The target is hemagglutinin from Hephaestia: MADPRWVPARIAYEQDVRALAGEARRREAEGESPEAIARDLVRRRNALKQRFRADDDPGVVALMEQRNRLKYGDPIGPDADWLFRKYRSWEAVIAAACRPARIAPS

The starting binder is a nanobody, numbered sequentially along its chain: QVQLVESGGGLVQPGGSLRLSCAASGFTLSDYDNYWVRQAPGKGPEWLSHMDGGSGSTKYTDSVKGRFTISRDNAKNTLYLQMNSLKPDDTAVYYCVAEDDLFKEDEYWGQGTQVTVSS

Structure prediction before any mutation:
């Protein structure tokens, strides 16, 4: 069941992620290196995640950081190199950084 | 409908072993990161183990490393936790969790299975 405290912040986060996707398409069309785009967008996605969590209950943030340390070795999220090792292409890393949130059934 | 169902919990003596199962339906476990989490009475949840969806690579928290083993049978869409050398401090409700790489919102939890380690 979804935590009610996440709904408004999740909507704002989803809107900001859609803006990243639009920017990625423009930079790809302009011929910018996929690696350069990927590295920038992953940093910005993690900054959005961190802002999304800034108003959360500290206990919830601590649990999410514990999970992220287990998964990534980092409390915030993966860096671009971690994602490249998983997806094996910079285009796939861009797609991952721009992936919209899926709303869990409540 | 998305569902995770844990089973295999019970009462066991210190030093004993249990194997927990988590059957997933409505989605494919290997498309998600999979975890075991426990919650002891009066404590917050503790994330114990992670299995990467695609690669199957595993990680463990220090408190269970060497004693617990996460595994997955993709044909049965089922996650397992082999727990050996159990201690009274392992007493908890154990949950399996499936989660999307980048978003907390796709975090699916089972209802849990009780493990009690006592003489």
């Amino acid at each position: 069941m979804a935590d009610p405290r996440w709904v408004p912040a999740r909507i704002a986060y989803e809107q900001d992620v859609r803006a990243l996707a639009g920017e990625a398409r423009r930079r790809e069309a302009e011929g910018e290196s996929p690696e350069a785009i990927a590295r920038d967008l992953v940093r910005r996605r993690n900054a959005l995640k961190q802002r999304f969590r800034a108003d959360d209950d500290p206990g919830v943030v601590a649990l999410m950081e514990q999970r992220n340390r287990l998964k990534y070795g980092d409390p915030i999220g993966p860096d671009a190199d971690w994602l490249f090792r998983k997806y094996r292409s910079w285009e796939a890393v861009i797609a991952a950084a721009c992936r919209p949130a899926r709303i869990a059934p409540s | 409908q998305v569902q995770l169902v844990e089973s295999g919990g019970g009462l066991v003596q210190p030093g004993g072993s249990l194997r927990l199962s988590c059957a997933a339906s409505g989605f494919t476990l290997s498309d998600y990161d999979n975890y075991w989490v426990r919650q002891a009475p009066g404590k917050g949840p503790e994330w114990l183990s992670h299995m990467d969806g695609g690669s199957g690579s595993t990680k463990y928290t220090d408190s269970v490393k060497g004693r617990f083993t996460i595994s997955r049978d993709n044909a049965k869409n089922t996650l397992y936790l082999q727990m050996n050398s159990l201690k009274p401090d392992d007493t908890a409700v154990y949950y399996c969790v499936a989660e999307d790489d980048l978003f907390k919102e796709d975090e699916y939890w089972g209802q849990g299975t009780q493990v009690t380690v006592s003489s």

Every structure and effect described here is a computed prediction, with no experimental confirmation.

## Positions 101, 102 and 106

Does D101→V/L102→M/D106→Q in the binder's CDR3 strengthen its hold on the target? No, predicted binding stays roughly where it was. Salt bridges to target K86 and R102 disappear, while V101 and M102 rest against target K86 and Y87. The pose shifts and binder D33 pairs with that lysine, which may compensate. The starting design remains the current lead.

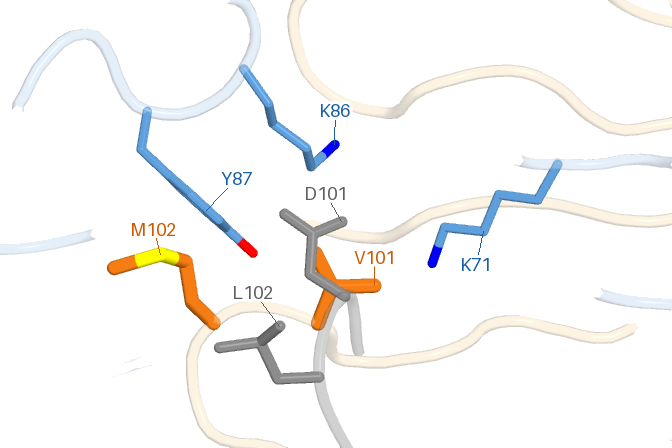
D101→V/L102→M near target K71, K86 and Y87, with the old binder overlaid on the new pose: old side chains gray, new ones orange, target residues blue. Dashes in these pictures mark polar contacts in a single prediction; the text follows the consensus of the predictions, so the two can differ.

## Positions 59 and 103

What does K59→E/F103→Y do to the interaction? It is predicted to loosen it. In the current lead, CDR2's K59 touches target L70 and hydrogen-bonds to the target's K71 backbone, while F103 lies against target R45. The variant has no reliable pose, so the cause is unclear.

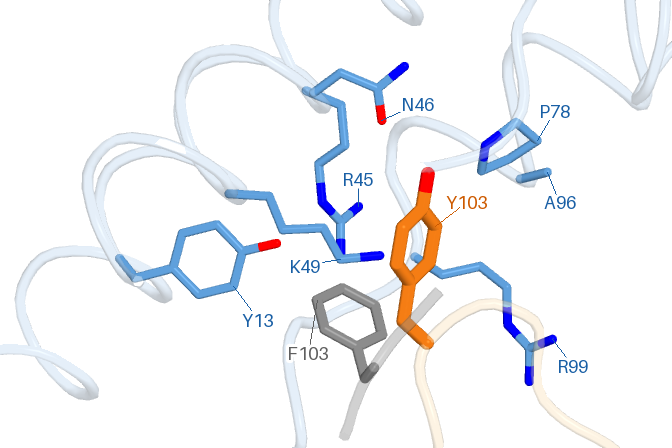
F103→Y near target Y13, R45 and A96.

## Positions 101 and 104

Would swapping the current lead for D101→F/K104→E improve our hit? No, the predicted change is lateral. F101 gives up the aspartate's polar bonds to target K71, Y72, K86 and Y87 and leans on target R99. E104 adds a salt bridge to target R53, perhaps offsetting the loss. Neither mutation is kept.

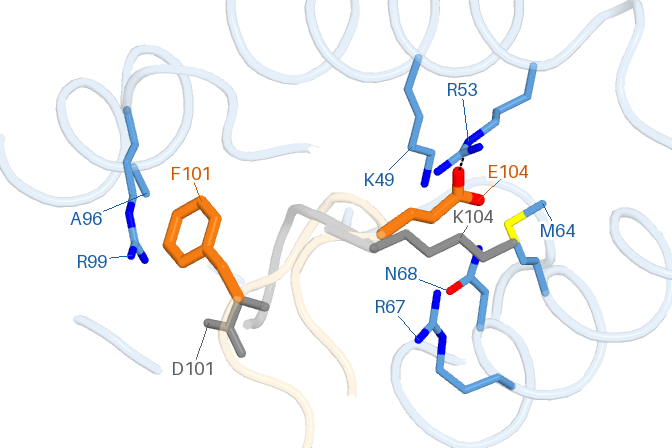
D101→F/K104→E near target K49, R53, M64 and R99.

## Positions 32, 101 and 103

If Y32→R/D101→I/F103→N were made, would binding suffer? Yes, it is predicted to, and no dependable pose emerges. CDR1's Y32 hydrogen-bonds to target R102, so an arginine there could be repelled, but its effect cannot be separated from those of the CDR3 mutations.

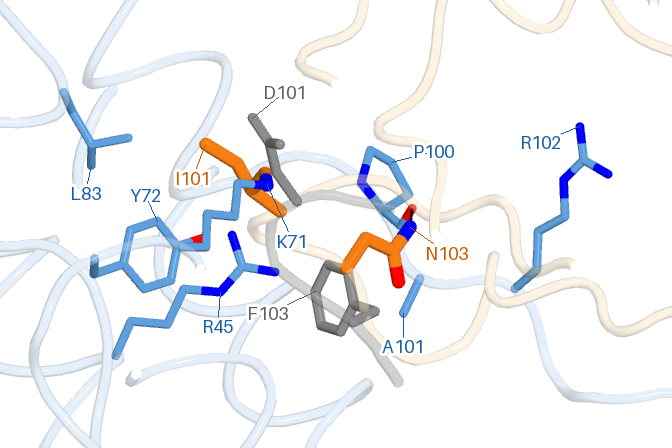
D101→I/F103→N near target R45, K71 and Y72.

## Positions 103, 104 and 105

Is F103→N/K104→P/E105→L predicted to make the better binder? No, it comes out comparable. N103 moves from target R45 to A101, P104 from target M64 to K49, and L105 reaches target Y13 and F52. This stretch of CDR3 seems able to trade one set of contacts for another, and the current lead stays.

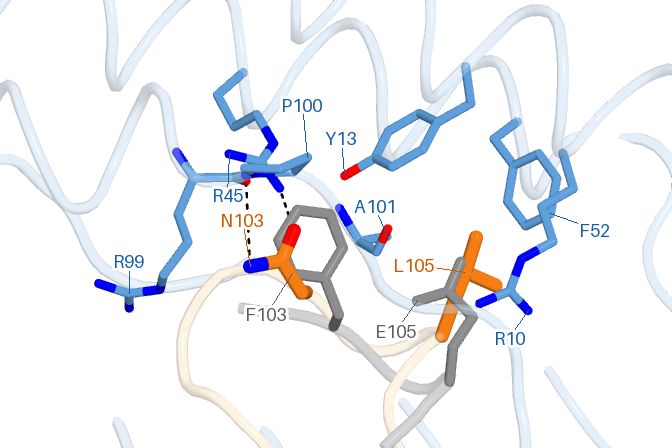
F103→N/E105→L near target R10, Y13, F52 and A101.

## Position 104

What does K104→L do to binding? It enhances predicted binding, and the variant becomes the current lead. The lysine touches target M64, whereas the leucine sits against target A101. That small exchange explains little, though shedding a positive charge near so many target arginines and lysines may help.

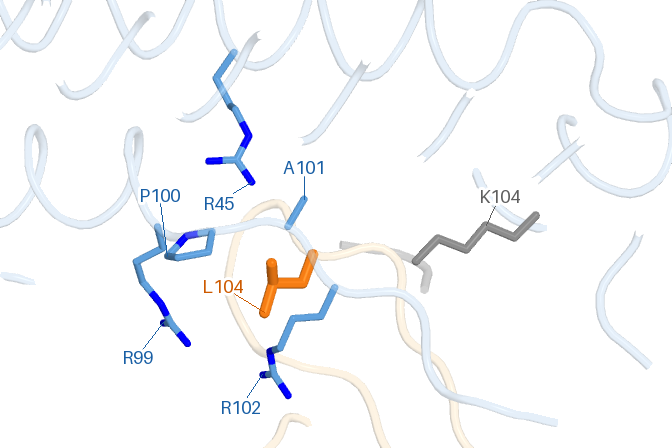
K104→L near target R45, R99 and A101, with the old binder overlaid on the new pose.

## Position 52

Does D52→E strengthen the binder's grip? No, predicted binding gets much weaker, with no trustworthy pose. CDR2's D52 forms a salt bridge with target K86. Glutamate keeps the charge but adds a methylene, which suggests that side-chain length matters here.

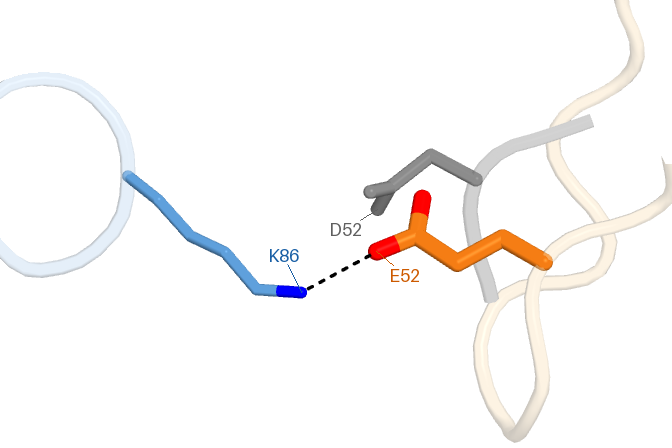
D52→E beside target K86.

## Positions 50 and 102

What does H50→Y/L102→F do to the interaction? It tightens it greatly in the prediction. Y50 covers target L70 and K71, as the histidine did. L102 lies against target L83, Y87 and A96; F102 keeps L83, reaches target R45 and P78, and makes a backbone hydrogen bond to that arginine.

The pose shifts, and binder D33 gains a salt bridge to target K86. The ring at 102 may seat CDR3 better among the target's helices, although neither mutation is tested alone. Both enter the current lead.

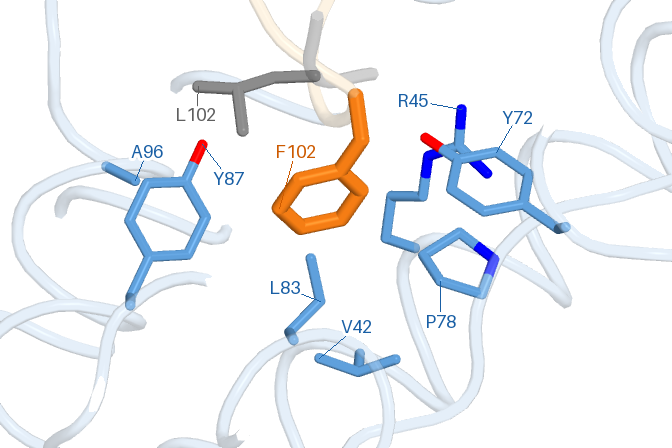
L102→F near target R45, P78, L83 and Y87.

## Positions 99 and 108

Would switching to E99→Y/Y108→L improve our hit? No, it is a large predicted setback. CDR3's E99 bridges target R67 and K71, while uncharged Y99 only grazes R67. L108 loses the tyrosine's contact with target I103, and the shifted pose breaks binder D33's pairing with target K86. The lost charge pairs are a plausible cause.

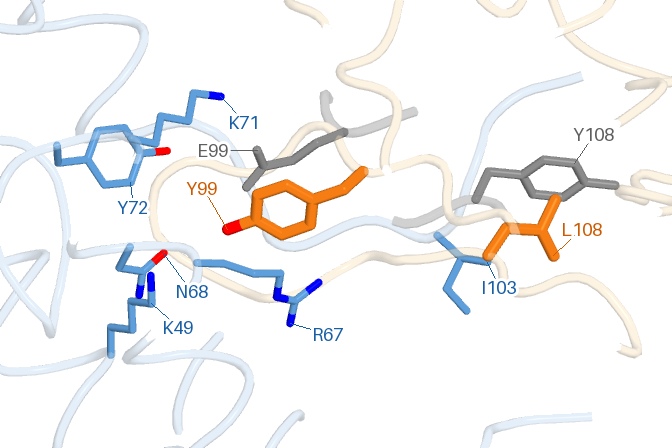
E99→Y/Y108→L near target R67, K71 and I103.

## Position 105

If E105→F were made, would binding suffer? Yes, predicted binding declines. In the current lead, E105 forms salt bridges with target R45, K49 and R67. F105 spreads over target W6, R10, Y13 and F52, among others, but cannot pair with a charge, and binder D106 loses its bridge to target R10. In this pose, broad packing apparently cannot replace those ionic bonds.

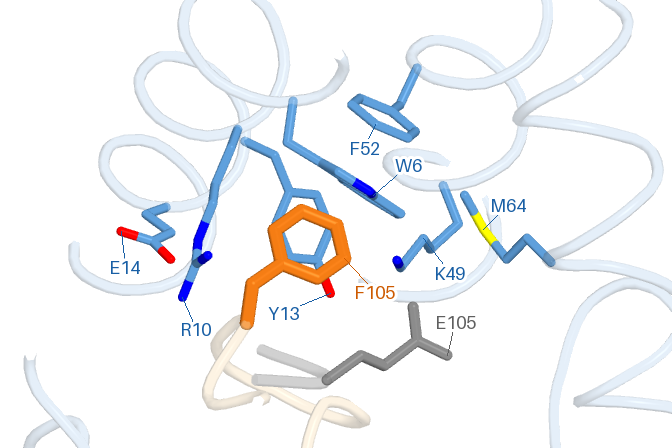
E105→F near target W6, R10, Y13, K49 and F52.

## Positions 33, 102 and 104

Is D33→Q/F102→L/L104→I predicted to bind better? No, it is predicted worse. Neutral Q33 forfeits salt bridges to target K71 and K86. L102 merely brushes target Y87, losing the ring's packing, and I104 lacks the leucine's contacts with target R10, E14 and V17. Any of these losses could contribute.

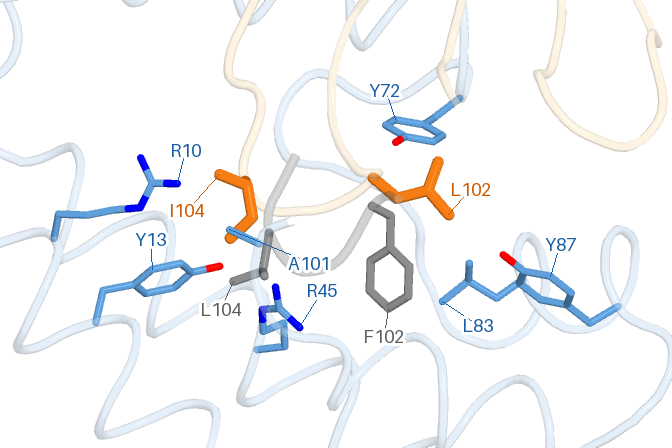
F102→L/L104→I near target R10, Y13, R45 and Y87.

## Positions 100, 104 and 105

What does D100→W/L104→M/E105→K do to binding? It impairs predicted binding. W100 touches target I103 but drops the salt bridge to target R102, and M104 moves to target Y13. K105 leaves target R45, K49 and R67 for V60 and M64. Removing two acids and adding a base probably suits this positive surface poorly.

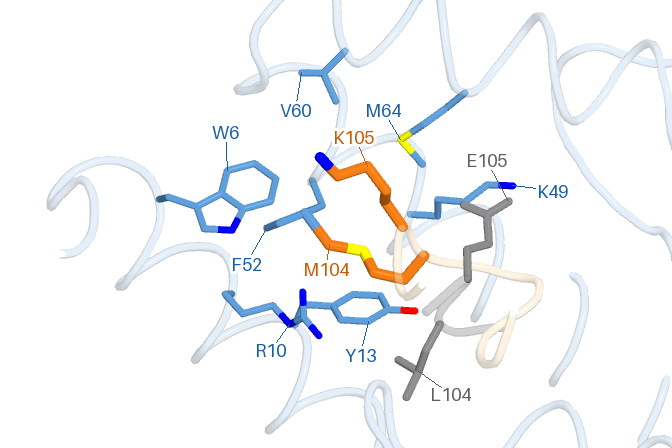
L104→M/E105→K near target Y13, K49, V60 and M64, with the old binder overlaid on the new pose.

## Positions 50, 103 and 108

Does Y50→S/F103→E/Y108→L strengthen the hold on the target? No, predicted binding is far weaker, and the pose is uncertain. All three mutations remove rings: Y50 from target L70 and K71, F103 from target V17, L41, R45 and A97, and Y108 from target I103. A charge at the largely nonpolar site of 103 could be especially costly.

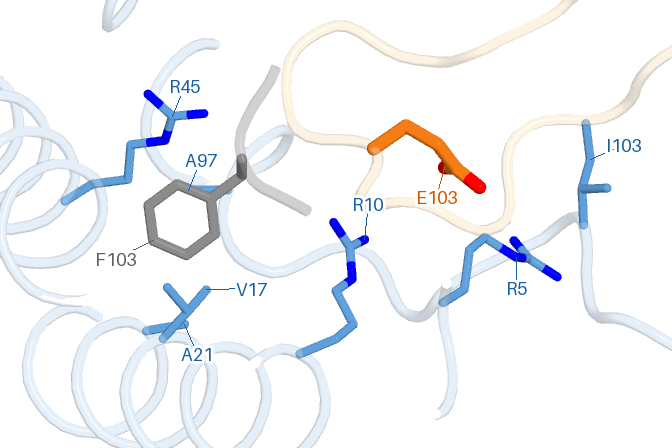
F103→E near target V17, A21, R45 and A97, with the variant overlaid on the earlier design's pose.

## Positions 32 and 50

What does Y32→F/Y50→L do to the interaction? Nothing notable; the predicted interaction holds. F32 still lies against target R102 and I103, and L50 against target L70 and K71. Neither tyrosine hydroxyl seems necessary, but the current lead is unchanged.

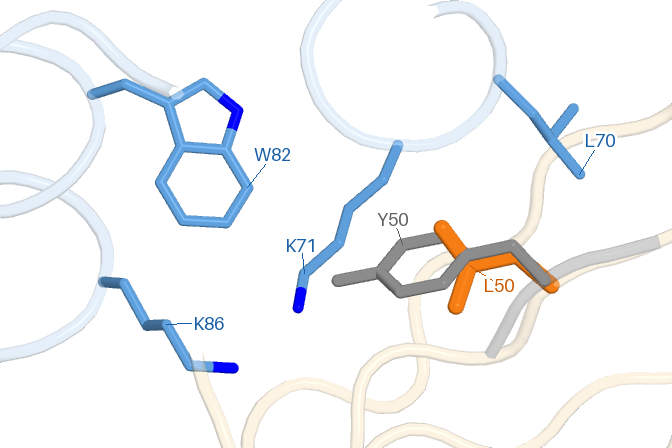
Y50→L near target L70, K71 and W82.

## Positions 32, 102 and 108

Would moving to Y32→F/F102→W/Y108→L improve our hit? Yes, it is a predicted improvement, and all three mutations are kept. F32 preserves its contacts, while L108 only skims target I103. W102 retains target R45 and L83, adds L41, V42, Y87, V93 and A97, and hydrogen-bonds to the target's V93 backbone. The larger indole, with its NH donor, is the likeliest contributor, though no variant isolates it.

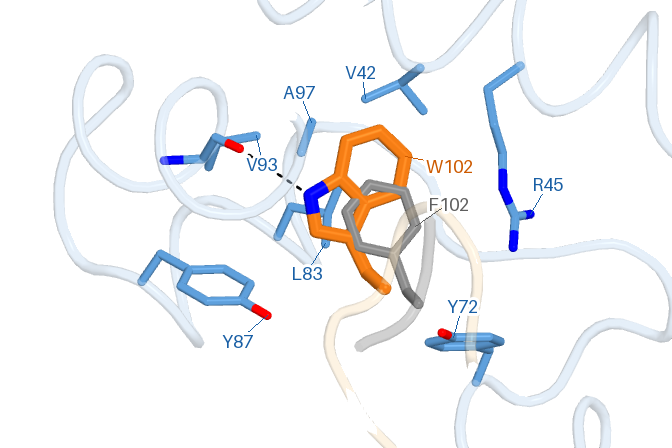
F102→W near target V42, R45, L83, Y87, V93 and A97.

## Positions 50 and 103

If Y50→H/F103→N were made, would binding suffer? Yes, severely, according to the prediction. H50 keeps target L70 and K71. F103 nestles among target V17, A21, L41, R45 and A97, whereas small, polar N103 makes only glancing contacts, and neighbouring W102 loses part of its hold. Asparagine was tolerated in an earlier variant, so the ring may matter more once CDR3 is seated this way.

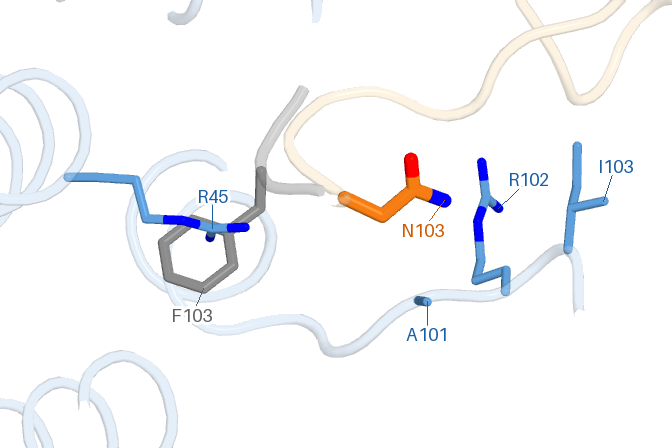
F103→N near target R45, A101, R102 and I103, with the old binder overlaid on the new pose.

## What the predictions favor

The best design carries Y32→F/H50→Y/L102→W/K104→L/Y108→L and is predicted, with a confidently modelled interface, to bind far better than the start: QVQLVESGGGLVQPGGSLRLSCAASGFTLSDFDNYWVRQAPGKGPEWLSYMDGGSGSTKYTDSVKGRFTISRDNAKNTLYLQMNSLKPDDTAVYYCVAEDDWFLEDELWGQGTQVTVSS

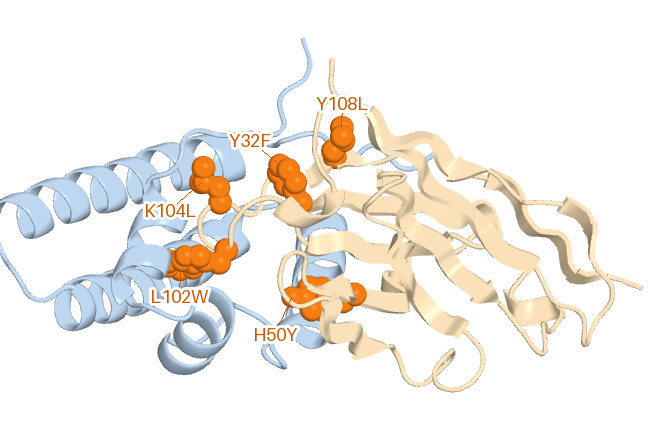
The final complex, with the target pale blue, the binder pale orange and side chains that differ from the start as orange spheres.

The predictions favor a hydrophobic CDR3 core surrounded by acids. Binder W102 fills the site around target L41, V42, L83, Y87 and V93, F103 covers target V17, A21 and A97, and L104 rests on target E14 and V17. Tyrosine or leucine serves at binder position 50, and either tyrosine or phenylalanine at 32. Position 108 contributes little contact.

Around that core, the target's positive charges call for acidic partners: binder D33 for target K71 and K86, D52 for K86, E99 for R67 and K71, D100 for R99 and R102, and E105 for R45, K49 and R67.

The predictions argue most directly against lengthening binder D52 or trading E105 for a ring. Combined mutations also caution against neutralizing the other acids in that set, adding positive charge, shrinking residue 102 or making residue 103 polar.